# Redesigning a minibinder for a bacterial HEPN domain protein

The target is a bacterial HEPN domain-containing protein, and the sequence here may be just one domain of it. The binding site spans several helices and their neighbouring loops, with a mix of acidic, aromatic and aliphatic side chains.

Target sequence: MNPPDKKRLPGSPEEWLSHARSDLKLAKLGKATPDILSQQTCFHAQQAVEKALKAVLFSHRIDFPLTHDIDELIDILDNAGISLPSEFSNAGILTPYAVETRYPGYWGEITDHDVDEAIQLSEKVVTWAKEKVSKHK

The starting design, a 64-residue helical minibinder: SREQRALRRRFARLLKALRDNGDPDAEREYQRLRAEMKRVFSPETVEFFARIFRRVADRAAANQ

Folding the sequences together gives this model.
């Protein structure tokens, strides 16, 4: 029996940020490396955002559901008065990248622009999250 | 915007339901969602999600 319906993940805000920053570094490396598929690069960009948002939620002691939906996390933050700047509040466009691939070519039209946007959004969210966690001590 | 996030969340839930269990009404649900998305997203964004839906739906149909 699981009351309440939500499950808190273990760790600390700093641990979640460390993992988010590692995923961001992998996304940037993937972009810079010709043999790494764009879908892997964008997957890590999504993971960086997801973990960064969870770090902020942890630092503010806000419960959240087991979800990989970035917009759901943003909604929880927004409802708690912690709104992302409008410049990157569309980070939820990255959620589909966390839907893993079963076949080569699942993401057959990931463009260079898509990769750049994913990395740019992930950089902005991770930077913002680091400041939010740091200032909420 | 909050409306844009709500539409993206509906899309994510539709894809998850389709991928996990199939959804006999998925095409109808998607067409309703696409109509709403066209009102608030750029054509490029709408087409990005259309490509994703097509691939997930085609894969789910092949798994039947």
């Amino acid at each position: 029996m699981n009351p309440p319906d939500k499950k808190r993940l273990p760790g600390s805000p700093e641990e979640w940020l460390s993992h988010a920053r590692s995923d961001l570094k992998l996304a940037k490396l993937g972009k810079a490396t010709p043999d790494i598929l764009s879908q892997q690069t964008c997957f890590h960009a999504q993971q960086a955002v997801e973990k960064a948002l969870k770090a902020v939620l942890f630092s503010h002691r806000i419960d959240f559901p087991l979800t990989h939906d970035i917009d759901e996390l943003i909604d929880i933050l927004d409802n708690a008065g912690i709104s992302l700047p409008s410049e990157f509040s569309n980070a939820g466009i990255l959620t589909p990248y966390a839907v893993e691939t079963r076949y080569p070519g699942y993401w057959g039209e990931i463009t260079d622009h898509d990769v750049d946007e994913a990395i740019q959004l992930s950089e902005k969210v991770v930077t913002w999250a680091k400041e939010k966690v740091s200032k909420h001590k | 915007s909050r409306e844009q996030r709500a539409l993206r969340r509906r899309f994510a839930r539709l894809l998850k339901a389709l991928r996990d269990n199939g959804d006999p009404d998925a095409e109808r649900e998607y067409q309703r969602l696409r109509a709403e998305m066209k009102r608030v997203f750029s054509p490029e964004t709408v087409e990005f999600f259309a490509r994703i839906f097509r691939r997930v739906a085609d894969r789910a149909a092949a798994n039947q």

At the outset, the binder's first helix presents R2, R5, R8 and R9 to the area around target D71, D75 and D78, while its third helix lies against target P96, Y97, Y103, Y106 and W107. All mutations are in the binder, and any residue numbered above 64 is the target's.

Each trial mutates the working design, meaning the best so far, and is compared with it. All structures and binding outcomes are computational estimates, and none has been measured.

## 1. What does F49→L/D58→A do?

In the third helix, F49 only grazes target P96, and D58 has no consistent contact. The pair comes out ahead in the prediction and enters the working design.

Neither new side chain steadily touches the target, but binder E44 gains a hydrogen bond to target H113. The benefit may be indirect, and it cannot be assigned to either mutation.

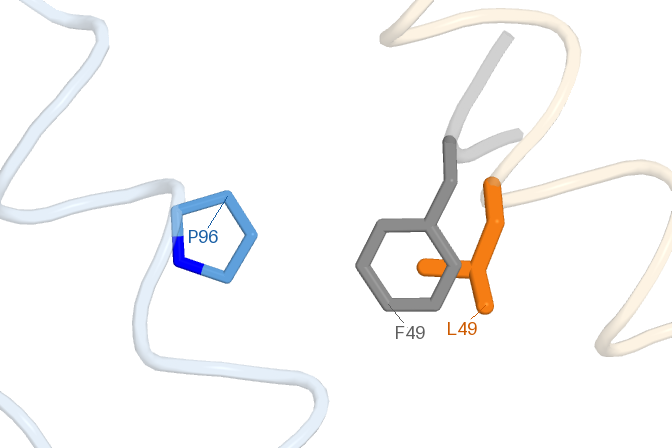
F49→L beside target P96, with the old side chain in gray, the new one in orange and the target in blue. Dashes in these pictures mark polar contacts in a single prediction; a bond that most other predictions lack is treated as absent in the text.

## 2. How does R8→V/R55→S/R59→Q fare?

R8 forms a salt bridge with target D71 and rests against G92 and I93, while R55 and R59 touch target Y106 and Y103 respectively. This variant comes out far behind in the prediction and is dropped.

It cannot be placed reliably on the target. Removing three positive charges opposite an acidic surface is a plausible cause, though their effects are not separated.

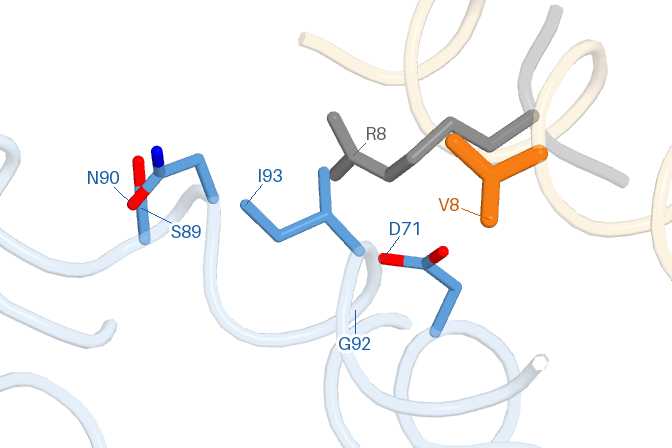
R8→V with target D71, G92 and I93.

## 3. What about R59→Q alone?

R59 lies against target Y103. With glutamine there, the prediction is about level, so the working design keeps arginine.

Q59 meets target Y106 instead, and binder R51 gains a hydrogen bond to the backbone of target E109. The previous loss therefore probably owes more to R8→V, R55→S or both.

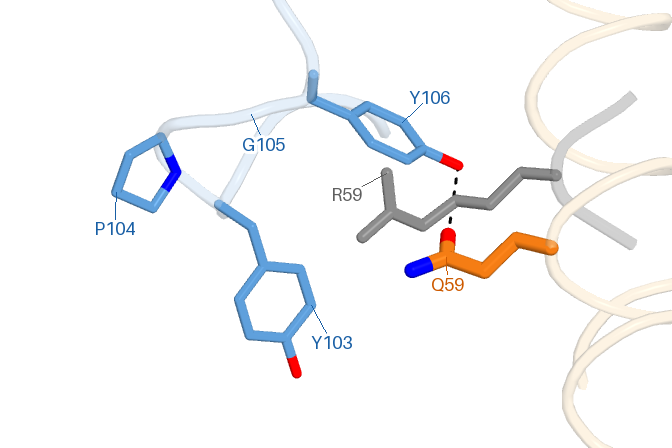
R59→Q near target Y103 and Y106.

## 4. Where does R2→K/R8→H/R9→A land?

All three arginines form salt bridges with the target: R2 with D75 and D78, R8 with D71, and R9 with D69 and D75. R2 also hydrogen-bonds to target N79. The prediction puts the variant far behind.

No dependable complex emerges. Lysine keeps its charge, but histidine is mostly neutral and alanine uncharged, which likely leaves the aspartate cluster short of partners.

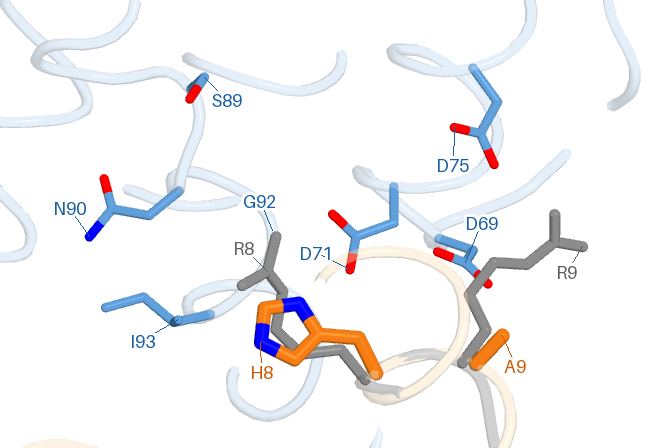
R8→H/R9→A, overlaid on the earlier design's pose, with target D69, D71 and D75.

## 5. What happens with R19→K?

R19 pairs with target E100 but also sits near the positive charge of target R102. The result is roughly a tie, and R19 stays.

Lysine touches target V99 and E100 without the salt bridge, and binder E44 loses its packing against target H113. That salt bridge appears to be dispensable.

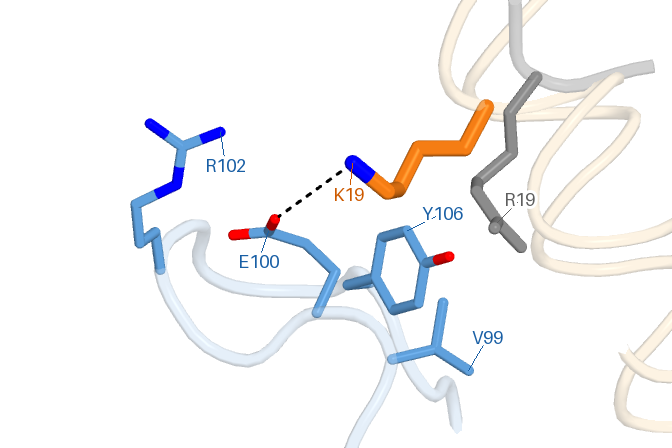
R19→K among target V99, E100 and R102.

## 6. What comes of F48→M/R51→Y/R59→L?

F48 nestles against target I93, Y97 and D114. R51 forms a salt bridge with that same aspartate, and R59 touches target Y103. Together the mutations come out far behind in the prediction.

The binder has no convincing placement. Losing an aromatic ring and a neighbouring charge pair could loosen the third helix's hold, but no single mutation can be blamed.

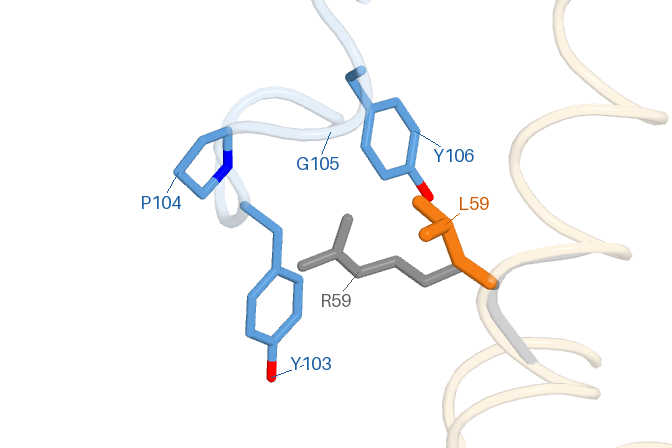
R59→L, overlaid on the earlier design's pose, near target Y103 and Y106.

## 7. How does R5→Y compare?

R5 lies along target D71, I74 and D75 and forms salt bridges with D75 and D78. This one mutation leaves the design far behind in the prediction.

The modelled binding mode becomes uncertain. Tyrosine offers bulk but cannot reproduce arginine's charged, branched tip, which seems well suited to spanning these aspartates.

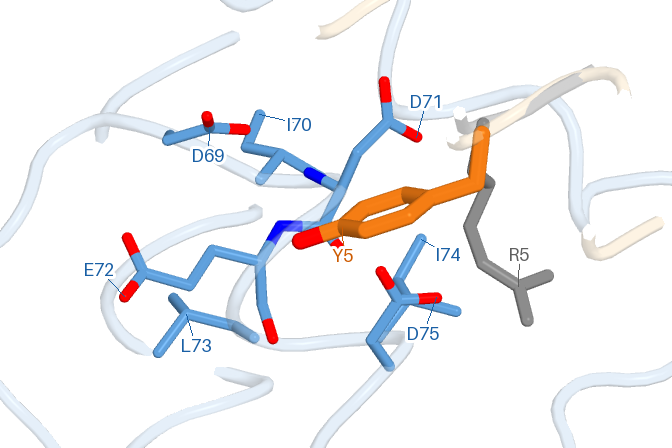
R5→Y, overlaid on the earlier design's pose, with target D71, I74 and D75.

## 8. What follows from R5→H/R55→K/V56→P?

R5 bridges target D75 and D78, R55 leans on target Y106, and V56 just brushes target E100. The variant comes out far behind.

Its position on the target is unresolved. Losing R5 could be enough, given trial 7, and a proline may also distort the third helix.

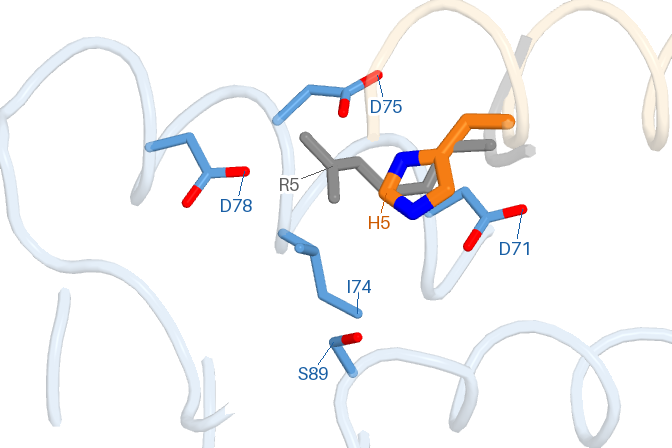
R5→H facing target D71, D75 and D78.

## 9. What is the effect of R5→K/R9→F?

Both arginines pair with target D75, with R5 also reaching D78 and R9 reaching D69. In the prediction, the double mutant falls far behind.

There is no trustworthy bound arrangement to inspect. Lysine may be a poor substitute for arginine's hydrogen-bonding geometry, phenylalanine may be unwelcome among the acids, or both.

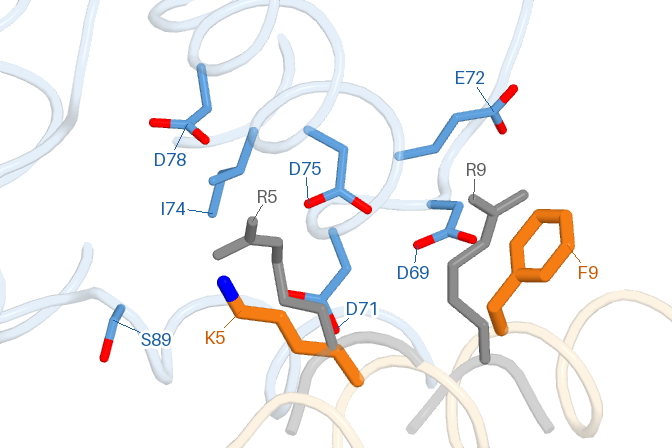
R5→K/R9→F with target D69, D75 and D78.

## 10. How does R8→Q/R55→Y turn out?

R8 supplies a salt bridge to target D71, and R55 rests on target Y106. This pair comes out far behind in the prediction.

The complex is too uncertain to read. As in trial 2, positions 8 and 55 change together, suggesting that at least one of these arginines matters without showing which.

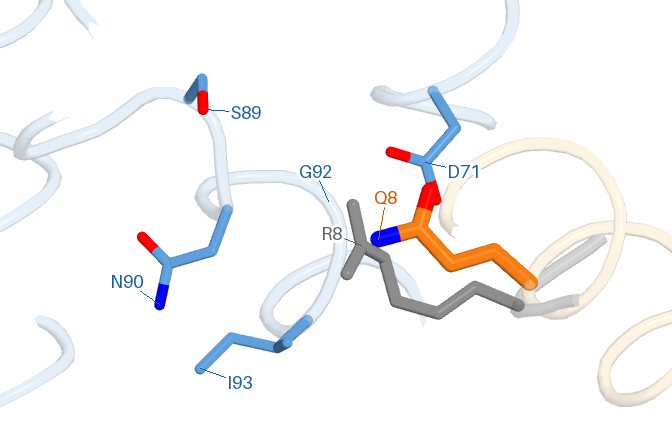
R8→Q, overlaid on the earlier design's pose, near target D71, G92 and I93.

## 11. What does R51→E/R55→Y do?

R51 pairs with target D114, while R55 contacts target Y106. The variant lands far behind, leaving the working design as it stands after trial 1.

No reliable fit is predicted, even with the first helix unchanged. Glutamate at 51 could repel target D114, although R55→Y, shared with the previous trial, may also contribute.

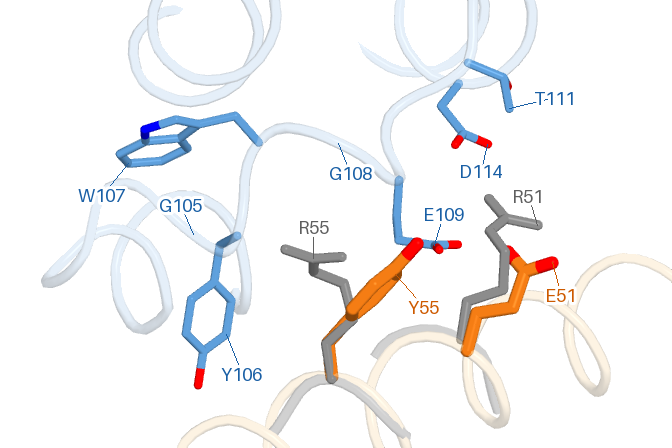
R51→E/R55→Y, overlaid on the earlier design's pose, with target Y106, E109 and D114.

## 12. Where does K16→I land?

K16, in the first helix, makes no lasting contact with the target. Isoleucine comes out far ahead in the prediction and joins the working design.

I16 settles against target V99, and binder L15 now meets target P96. Binder R19 gives up its salt bridge to target E100 and hydrogen-bonds to the V99 backbone, while R51 bonds to the backbone of target E109. Some packing by binder R8 and E44 is lost. The likely gain is a hydrophobic patch, with isoleucine covering valine better than a flexible, charged lysine can.

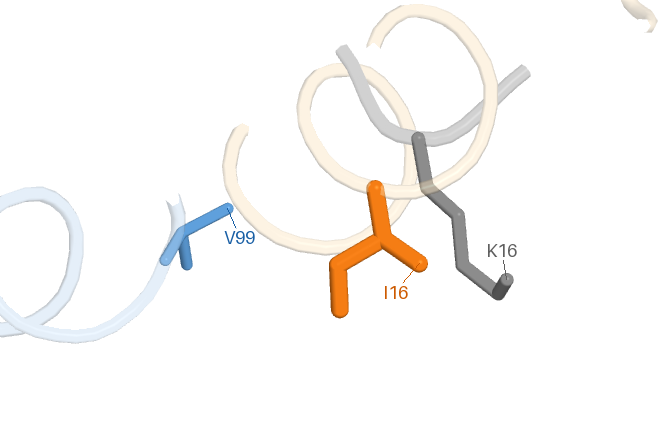
K16→I beside target V99.

## 13. What comes of F41→E/I52→A/R59→Q?

F41 sits in a loop without a regular target partner. I52 touches target P96, and R59 now contacts target Y103 and forms a salt bridge with E100. The trio comes out ahead in the prediction, and all three are carried forward.

E41 stays off the interface, and A52 still touches P96. Q59 meets target E100, T101 and Y106, hydrogen-bonding to the T101 backbone. Binder R55 takes over the E100 salt bridge and bonds to the backbone of target E109. A smaller residue at 52 may let the helix reseat, but the credit cannot be divided, and R59→Q alone is neutral in trial 3.

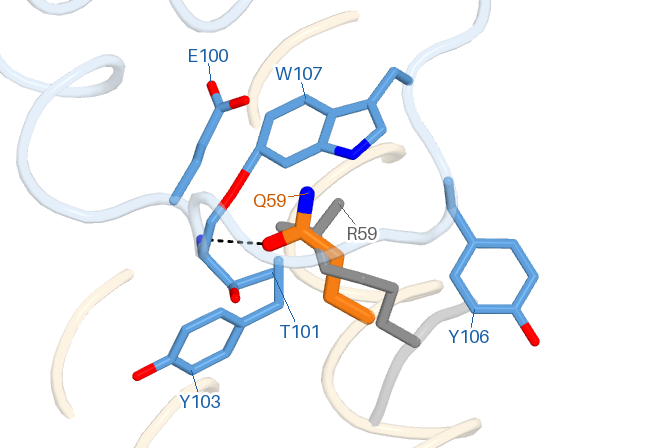
R59→Q among target E100, T101, Y103 and Y106.

## 14. How does A58→L fare?

A58 now touches target Y106. Leucine leaves the prediction essentially unchanged and is not adopted.

L58 has no stable contact, and binder R55 loses its bond to the backbone of target E109. Extra bulk seems to offer nothing here.

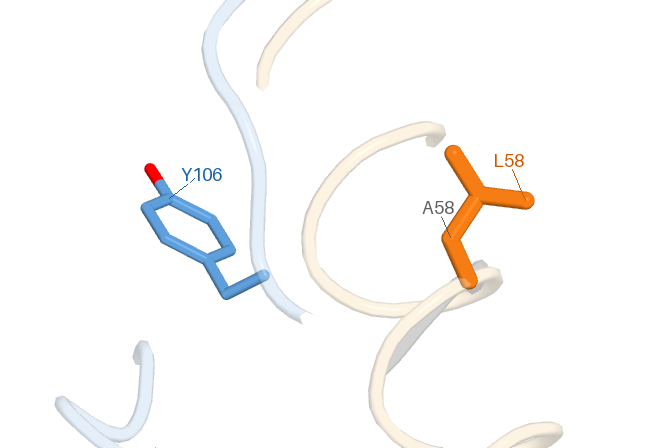
A58→L beside target Y106.

## 15. What happens with A52→L/R54→P?

A52 sits against target P96, and R54 only skims target E109. The prediction places this pair far behind.

L52 still touches P96, while P54 has no regular partner. Binder R55 loses its salt bridge to target E100, and R19 its bond to the backbone of target V99. Proline may disrupt the helix, or leucine may crowd the interface, and this trial cannot distinguish the two.

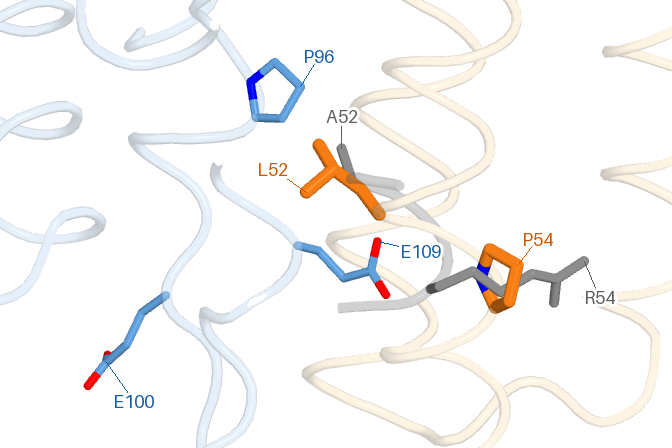
A52→L/R54→P with target P96, E100 and E109.

## 16. What about R55→H?

R55 now pairs with target E100, lies against W107 and I110, and hydrogen-bonds to the E109 backbone. Histidine comes out behind in the prediction, so arginine stays.

H55 contacts target G105, Y106 and W107, bonding to the backbone of the last two. Elsewhere, binder F11 loses target P96, and F48 loses target I93 while gaining W107. The new contacts apparently do not make up for arginine's reach and charge.

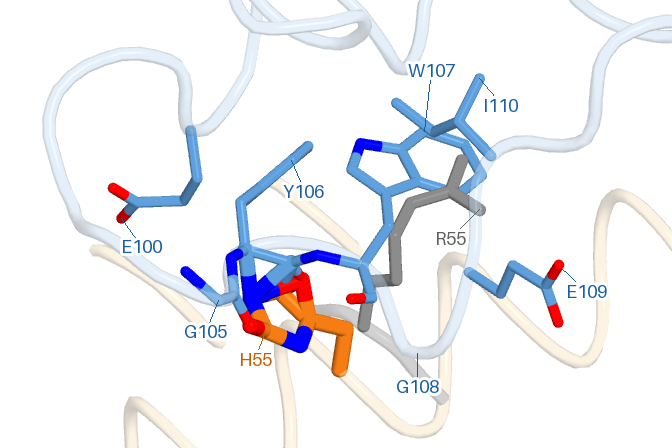
R55→H with target E100, Y106, W107 and E109.

## 17. How does F48→H compare?

F48 fits against target I93, Y97 and D114. The two versions come out about even, and the working design retains phenylalanine.

H48 keeps the I93 and Y97 contacts and adds hydrogen bonds to D114 and the I93 backbone. Either flat ring seems to serve, perhaps because polar bonds offset the lost hydrophobicity.

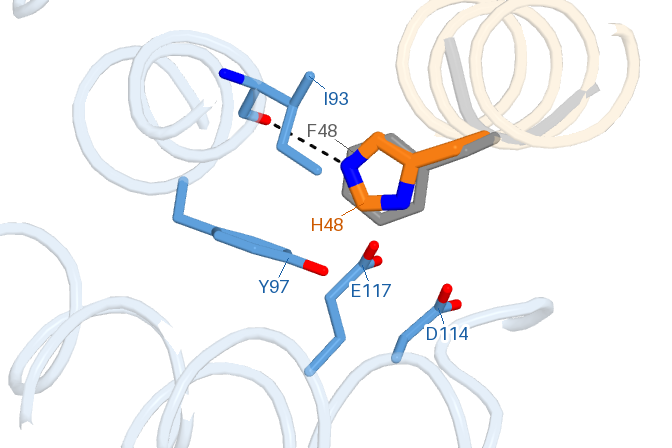
F48→H among target I93, Y97 and D114.

## 18. What is the effect of R9→G?

R9 rests against target D71 and E72 and forms a salt bridge with D75. Glycine comes out behind in the prediction and is set aside.

G9 makes only glancing contact with target D69, and binder E44 loses its hydrogen bond to target H113. The missing charge pair and glycine's weak helix preference are both plausible costs.

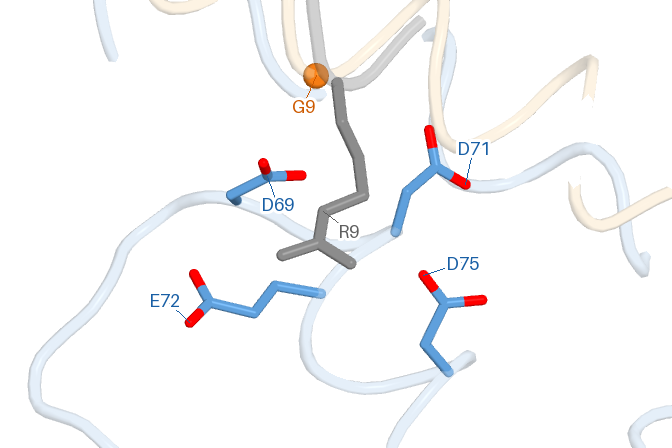
R9→G near target D69, D71, E72 and D75.

## 19. How does R8→N/R51→H/A58→I turn out?

R8 pairs with target D71, R51 engages target D114 and the E109 backbone, and A58 touches target Y106. The combination comes out far behind in the prediction.

N8 manages only a hydrogen bond to D71, H51 has no steady partner, and I58 still touches Y106. Binder E44 and R55 also lose hydrogen bonds. Since position 58 tolerates leucine, the lost salt bridges are the likelier cause.

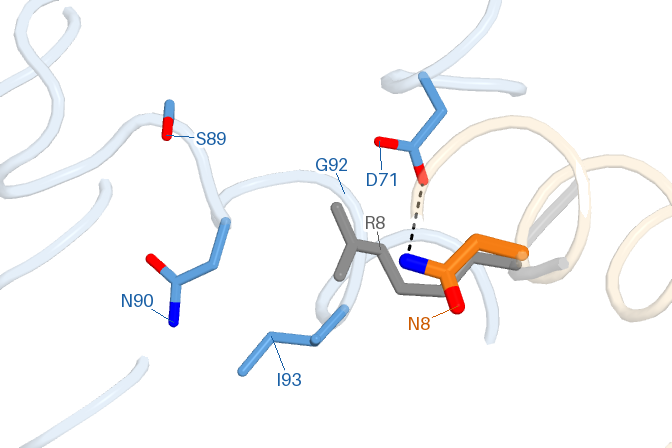
R8→N with target D71, G92 and I93.

## The resulting design

The best design is the one from trial 13, which carries K16→I/F41→E/F49→L/I52→A/D58→A/R59→Q. It comes out far ahead of the start in the prediction, with a confidently modelled interface.

Final sequence: SREQRALRRRFARLLIALRDNGDPDAEREYQRLRAEMKRVESPETVEFLARAFRRVAAQAAANQ

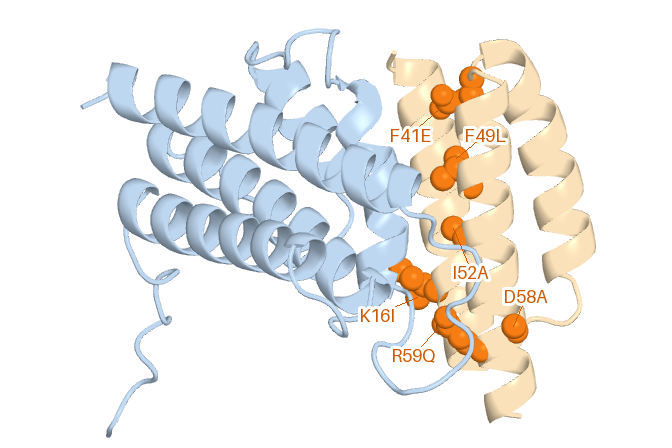
The whole final complex, with the target in pale blue, the binder in pale orange and side chains that differ from the start as orange spheres.

## What this target wants from a binder

The predictions favor arginines on the first helix facing target D71, D75 and D78. Single mutations support R5 most strongly and R9 as well, while the case for R8 rests on combined changes. Further along, they favor a hydrophobic side chain at 16 against target V99, with isoleucine giving the clearest gain and binder F11 and L15 covering target P96.

On the third helix, they favor a ring at 48, either phenylalanine or histidine, against target I93 and Y97. Arginine is preferred at 55 for target E100 and the E109 backbone, and probably at 51 for target D114. Alanine at 52 and glutamine at 59 suit the final interface, though they arrive as part of a group. Position 19 accepts lysine and position 58 accepts leucine.

The predictions argue against stripping away the arginines that pair with the target's aspartates, or shortening R55. With less certainty, because those mutations come with others, they also argue against an acid opposite target D114 and against proline within the third helix.